# Mutating a minibinder against an integration host factor-like protein

The target is an integration host factor-like helix-two turn-helix domain-containing protein.

Target sequence: MSIPTLSPEQLSAAREAATRARRARADLKARLRNGQISLGQALDEAAADDVLAHVKVVDLLKSLPRVGEKRAGEIMERLDIAPNRRLRGLGRHQAAGLRAEFPPTDK

Starting binder sequence: MKLTEEDKKILLDLLEEYFIAVERGDPKAEDIRSTIYDLWKILGIERLDDQILVPLEDGAFKSKDEFQKYAKKVLDQQ

Modelled complex:
Amino acid sequence: MSIPTLSPEQLSAAREAATRARRARADLKARLRNGQISLGQALDEAAADDVLAHVKVVDLLKSLPRVGEKRAGEIMERLDIAPNRRLRGLGRHQAAGLRAEFPPTDK
Amino acid sequence: MKLTEEDKKILLDLLEEYFIAVERGDPKAEDIRSTIYDLWKILGIERLDDQILVPLEDGAFKSKDEFQKYAKKVLDQQ
């Protein structure tokens, strides 16, 4: 049997899932901005959650206090991370570099 | 697993919308992307983001026509 033709209900469900995904990603970024989690913890959550893994690296970095577009771009260039890279696409070296740039607080 | 021609048309239309939204910097691009990704999950095609979406986002295509031909070729291989 072939895969069924996409129905209006499946298309509507995909649009609703996109809305839930947007809210989940906004929540991750808000928790990072508010200091509720560290960058490393955000990366850990994204590694365990496919929805969160599609956040852009630049957008996650810009959620950190005092990190704007310029600083995020400079860090990503230094770590050889493409401008539109998503968390899902980070290599181990790149992820380690980001963790090192923003170690957990409480030191 | 194989895509029907109707499924391919739906995906290609959404991919065209995504291309235009990305090119214009339209914030709707992320919602379109999430919709495409969820439809791929419904269809059981989990690796197409790396084959189609990432190259587009990295600027691999000069025009909409070039992207559409590439995307169709990838989908036809499914």

All structures and binding effects described here are computed predictions, and none has been measured.

## Asp31 to His and Ser34 to Ile

Mutating the binder's Asp31 to His and Ser34 to Ile is predicted to impair binding. In the parent sequence, meaning the best design so far, both sit on helix 2. Asp31 forms a salt bridge with target Arg22, while Ser34 rests against target Ala18 and hydrogen-bonds to target Arg25. The replacements remove the negative charge and the hydroxyl that these bonds use. The mutant cannot be placed reliably on the target, and neither mutation is kept.

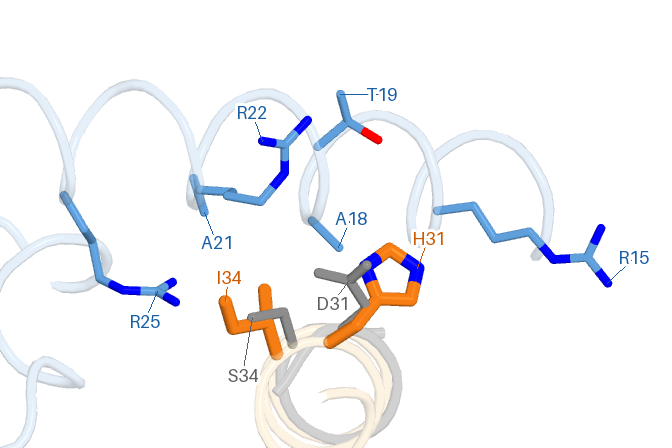
Asp31 to His and Ser34 to Ile, with old side chains in gray, new ones in orange and target residues, including Ala18, Arg22 and Arg25, in blue. These views use one predicted model apiece and draw its polar contacts as dashes; only those that persist from model to model count as bonds in the text.

## Lys2 to Arg and Thr35 to Ile

Together, Lys2 to Arg and Thr35 to Ile are predicted to be harmless. Binder position 2, in a loop, makes no consistent target contact with either side chain. On helix 2, Ile35 retains threonine's contact with target Ala14 and also reaches target Arg15 and Ala18. The extra packing brings no evident advantage, so the parent sequence stays.

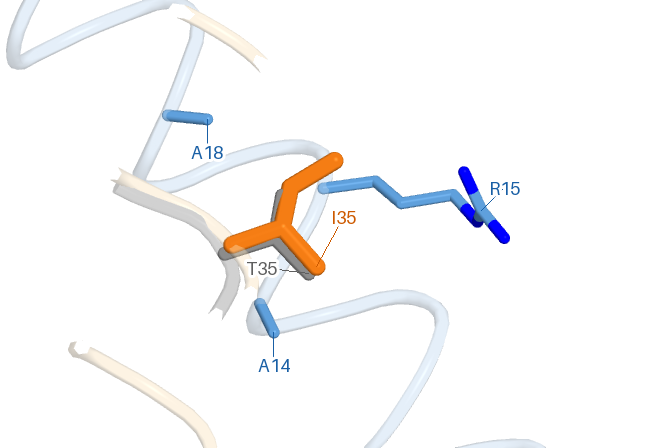
Thr35 to Ile beside target Ala14, Arg15 and Ala18.

## Glu30 to Trp and Asp49 to Arg

With Glu30 to Trp and Asp49 to Arg, predicted affinity decreases sharply. The binder's Glu30, on helix 2, pairs with target Arg86, and its Asp49, on helix 3, with target Arg88. Removing both acids and adding a positive charge probably spoils the match to this basic patch, although no dependable complex emerges to show how. The pair is discarded.

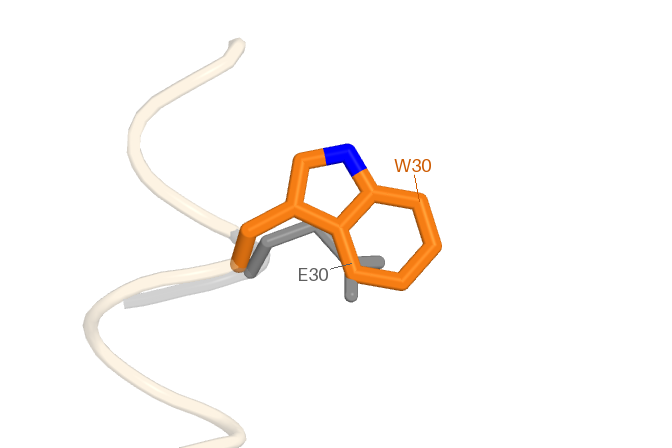
Glu30 to Trp, with the old binder overlaid on the new pose and no target residue near enough to draw.

## Asp31 to Gln

On its own, Asp31 to Gln is expected to hurt binding. Glutamine is polar but neutral, so it cannot reproduce the salt bridge to target Arg22, and the mutant's binding position is uncertain. This and the earlier histidine mutant both fit a preference for negative charge here. Asp31 remains.

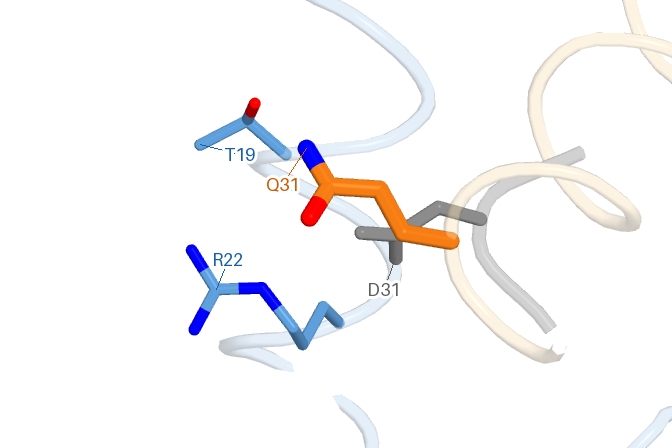
Asp31 to Gln near target Thr19 and Arg22.

## Leu39 to Pro

Leu39 to Pro is predicted to diminish binding greatly. The leucine extends from helix 2 to make hydrophobic contact with target Leu11 and Ala14. Proline has less reach and lacks the backbone NH that a helix uses for hydrogen bonding, so it may disturb both the packing and the helix. No convincing bound arrangement is found, and leucine stays.

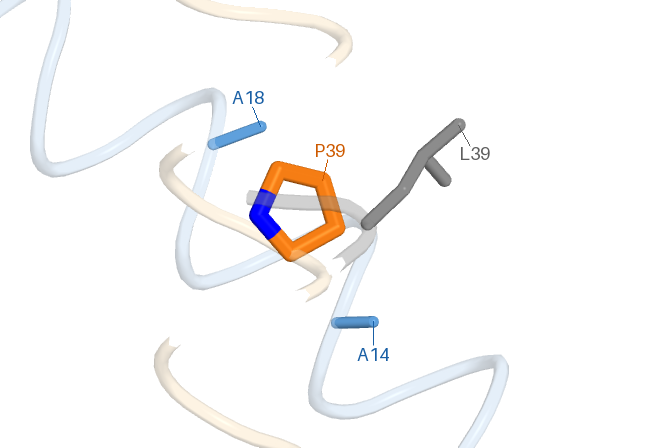
Leu39 to Pro near target Ala14 and Ala18, with the old binder overlaid on the new pose.

## Glu57 to Ser and Asp58 to Ser

The mutant combining Glu57 to Ser and Asp58 to Ser shows a large decrease in predicted affinity. On binder helix 3, Glu57 makes a salt bridge to target Arg86 and a backbone hydrogen bond with target Asn84, whereas Asp58 only grazes that asparagine. Glu57 therefore looks the greater loss, but a double mutant with an unreliable structure cannot establish that. Both acids are retained.

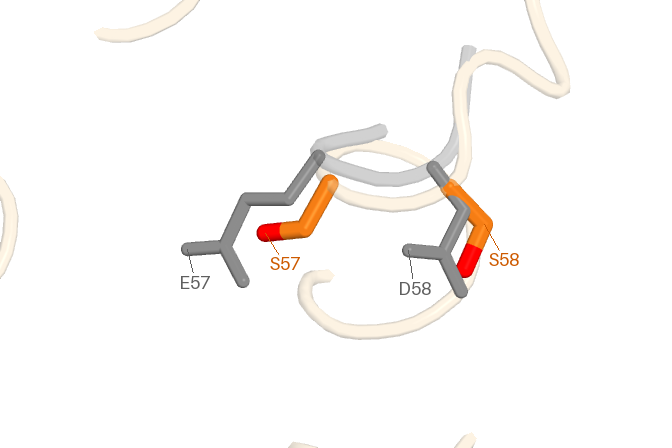
Glu57 to Ser and Asp58 to Ser, with the old binder overlaid on the new pose and no target residue within drawing range.

## Glu6 to Asp and Glu57 to Pro

Changing Glu6 to Asp and Glu57 to Pro is predicted to be very harmful. Glu6, on binder helix 1, has no persistent target partner, which again points toward position 57. Proline removes the charge that pairs with target Arg86 and may distort the binder backbone near target Asn84. This remains an inference because the docking is unresolved, and the parent sequence is unchanged.

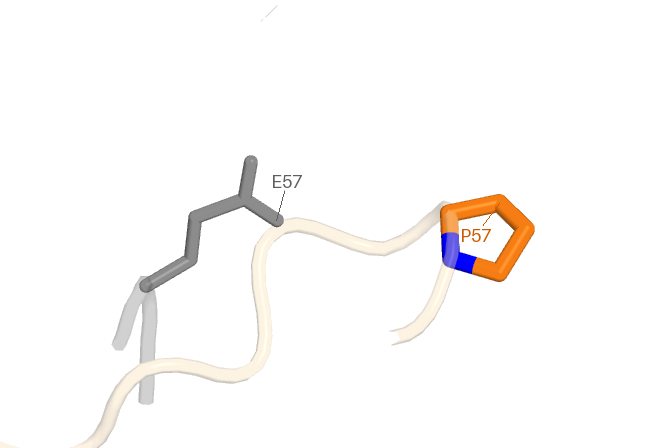
Glu57 to Pro, with the old binder superimposed on the new pose and no target residue close enough to show.

## Asp7 to Trp

Asp7 to Trp is expected to hurt binding severely. From helix 1, Asp7 nestles against target Thr5 and Leu6 and hydrogen-bonds to the latter's backbone. A bulky indole ring probably cannot fit so closely against this loop. The prediction settles on no trustworthy complex, and the mutation is dropped.

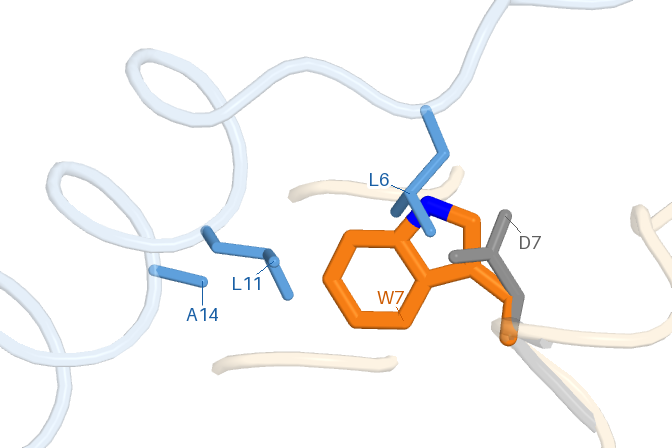
Asp7 to Trp with target Leu6, Leu11 and Ala14, the old binder overlaid on the new pose.

## Ser34 to Leu

Predicted affinity is about the same after Ser34 to Leu. Leucine lies against target Arg25 instead of hydrogen-bonding to it, and the binder shifts. Binder Arg33 gains a hydrogen bond to the backbone of target His54 but approaches the like-charged target Lys56. Binder Glu30 loses its salt bridge to target Arg86 and nears target Asp59. Target Leu6 also loses its hydrogen bond with binder Asp7 and its packing with binder Ile10. These contacts do not readily explain the neutral outcome. Serine stays.

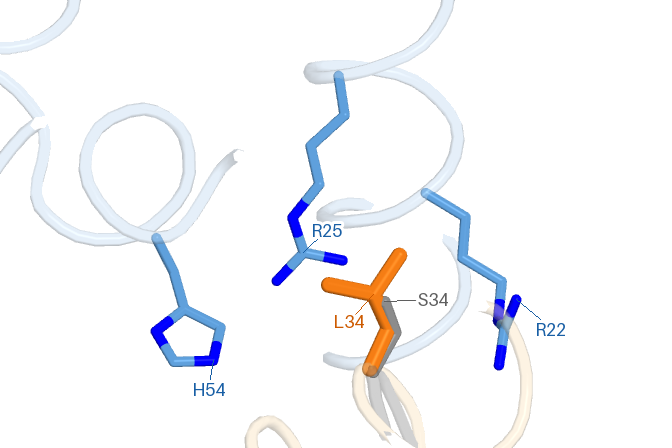
Ser34 to Leu with target Arg22, Arg25 and His54, the old binder superimposed on the new pose.

## Asp7 to Asn

Asp7 to Asn is predicted to improve binding. Asparagine preserves the contacts with target Thr5 and Leu6 and adds a hydrogen bond to the backbone of target Pro4. It is about the size of aspartate but can donate hydrogen bonds as well as accept them, which likely suits an exposed backbone. Target Ile3 also gains a backbone-to-backbone hydrogen bond with binder Lys2 and packing with binder Leu43. This mutant becomes the parent sequence.

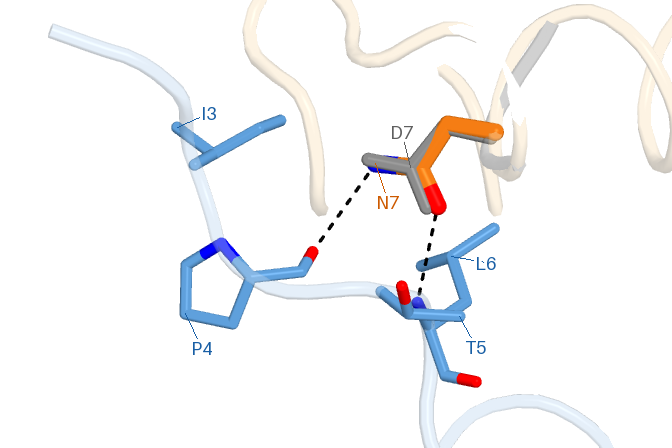
Asp7 to Asn alongside target Ile3, Pro4, Thr5 and Leu6.

## Glu57 to Asp

Shortening Glu57 to Asp is predicted to be harmless. The interactions with target Asn84 and Arg86 survive, and binder Tyr18 gains a hydrogen bond to that arginine. Set beside the serine and proline mutants, this suggests that charge matters more than length here. Without a clear gain, Glu57 is retained.

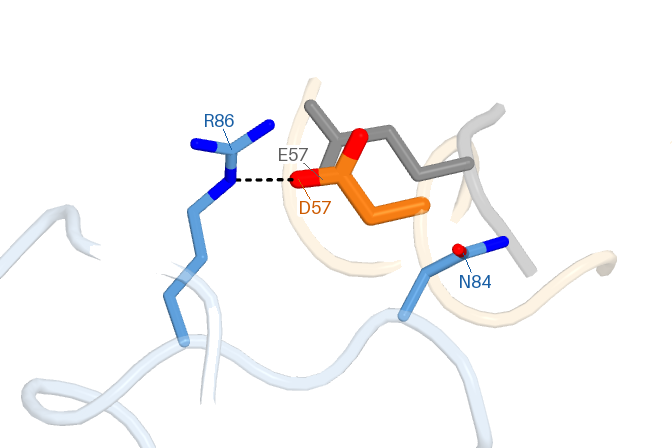
Glu57 to Asp beside target Asn84 and Arg86.

## Lys41 to Arg and Asp50 to Pro

The binder mutations Lys41 to Arg and Asp50 to Pro are together predicted to diminish binding. At position 41 on helix 2, either side chain only brushes the target's Asp50. The binder's own Asp50, on helix 3, forms a salt bridge with target Arg88, which proline scarcely reaches. The lost charge pair or a strained helix could explain the result, and neither mutation goes forward.

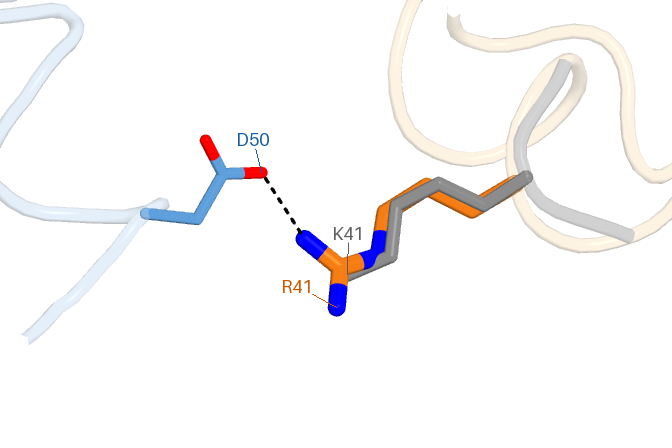
Lys41 to Arg near the target's Asp50.

## Asp38 to Asn

Predicted affinity increases with Asp38 to Asn. This helix 2 residue still sits against target Ala14 and now also hydrogen-bonds to its backbone. The amide can donate to a carbonyl oxygen, as a charged aspartate cannot, which plausibly outweighs a lost contact between binder Met1 and target Ile3. Asn38 joins Asn7 in the parent sequence.

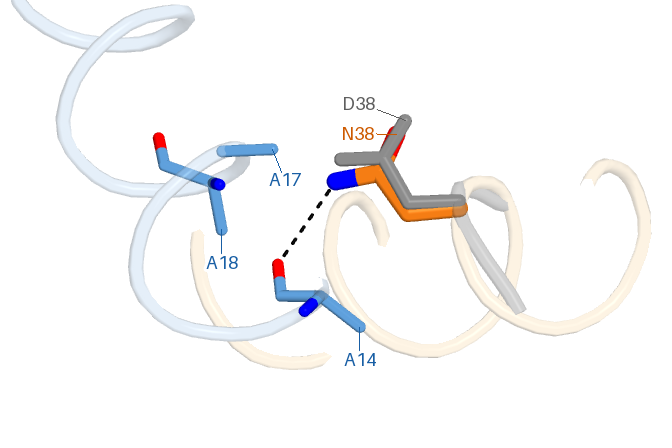
Asp38 to Asn with target Ala14, Ala17 and Ala18.

## Leu14 to Tyr and Asp49 to Glu

Pairing Leu14 to Tyr with Asp49 to Glu is predicted to boost binding. On helix 1, leucine hardly meets target Arg15, whereas tyrosine hydrogen-bonds to it. On helix 3, the longer Glu49 keeps the salt bridge to target Arg88, lies against that side chain and hydrogen-bonds to target His54. Binder Arg33 gives up its own bond to that histidine, and binder Arg47 no longer sits near the like charge of target Arg88. Either mutation could be responsible, and both are carried forward.

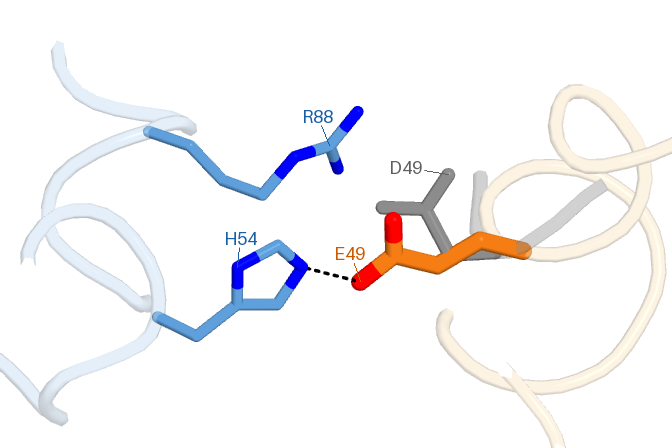
Asp49 to Glu beside target His54 and Arg88.

## Thr4 to Asp

Thr4 to Asp is expected to leave binding much as it is. In the binder's opening loop, threonine skims target Ser2, Ile3 and Thr5, while aspartate hydrogen-bonds to target Thr5. The new bond may only repay the cost of displacing water from the carboxylate. The parent sequence keeps Thr4.

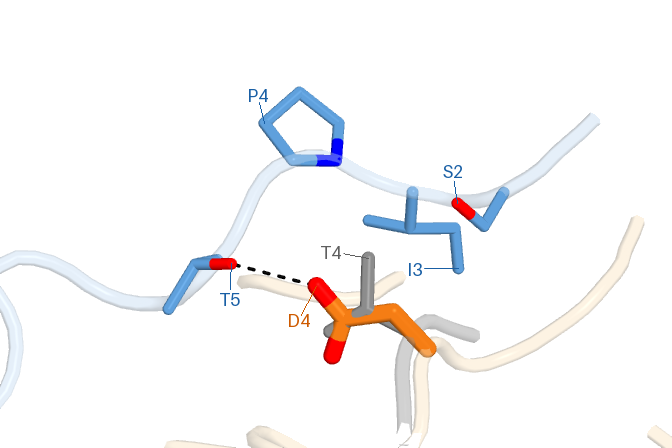
Thr4 to Asp near target Ser2, Ile3, Pro4 and Thr5.

## Arg33 to Gln

Arg33 to Gln is predicted to be harmful. Despite their like charges, Arg33 on binder helix 2 packs against target Arg86, whereas glutamine makes only glancing contact with target His54 and Arg86. Binder Glu30 also switches its salt bridge from target Arg86 to target Arg25. The arginine's packing may be worth more than its repulsion costs, and it stays.

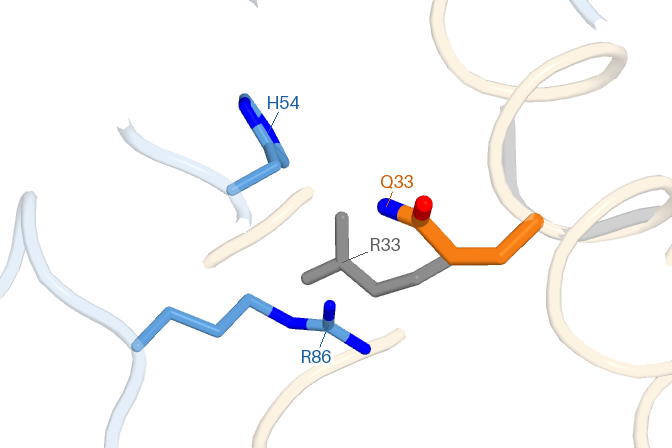
Arg33 to Gln near target His54 and Arg86.

## The resulting design and what the target wants

The best design of the series carries Asp7 to Asn, Leu14 to Tyr, Asp38 to Asn and Asp49 to Glu, which together are predicted to improve binding greatly over the start.

Final binder sequence: MKLTEENKKILLDYLEEYFIAVERGDPKAEDIRSTIYNLWKILGIERLEDQILVPLEDGAFKSKDEFQKYAKKVLDQQ

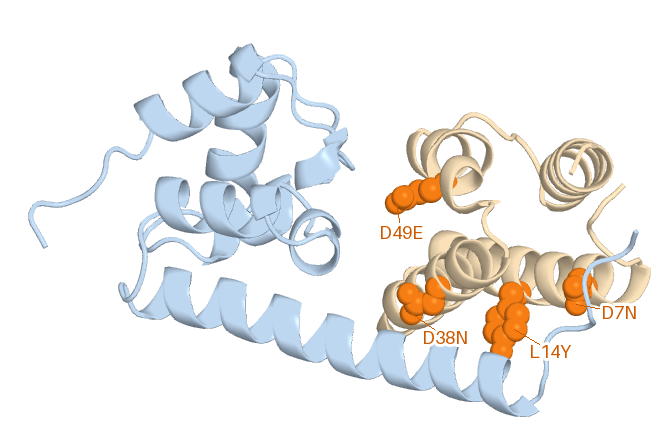
The whole final complex, with the target in pale blue, the binder in pale orange and side chains that differ from the start as orange spheres.

Along the target's N-terminal loop and the helix that follows, the predictions favor small amides at binder positions 7 and 38, where they can hydrogen-bond to target backbone. Nearby, the binder's hydrophobic Ile10, Leu39 and Leu43 cover target Leu6, with Leu39 also reaching target Leu11 and Ala14. Binder Tyr14 offers a polar partner to target Arg15, though its predicted benefit is seen only together with Glu49.

Opposite the target's arginines, the predictions favor acids on the binder: Asp31 for Arg22, Glu49 and Asp50 for Arg88, and Glu30 plus either Glu or Asp at 57 for Arg86. Binder Arg33 is an exception, preferred over glutamine even beside a positive charge. Binder positions 34 and 35 appear more tolerant, accepting leucine and isoleucine respectively.

The predictions argue against removing the interface acids or reversing their charge, placing a bulky ring at position 7, and putting proline in the contacting helices, although several of these warnings rest on paired mutations.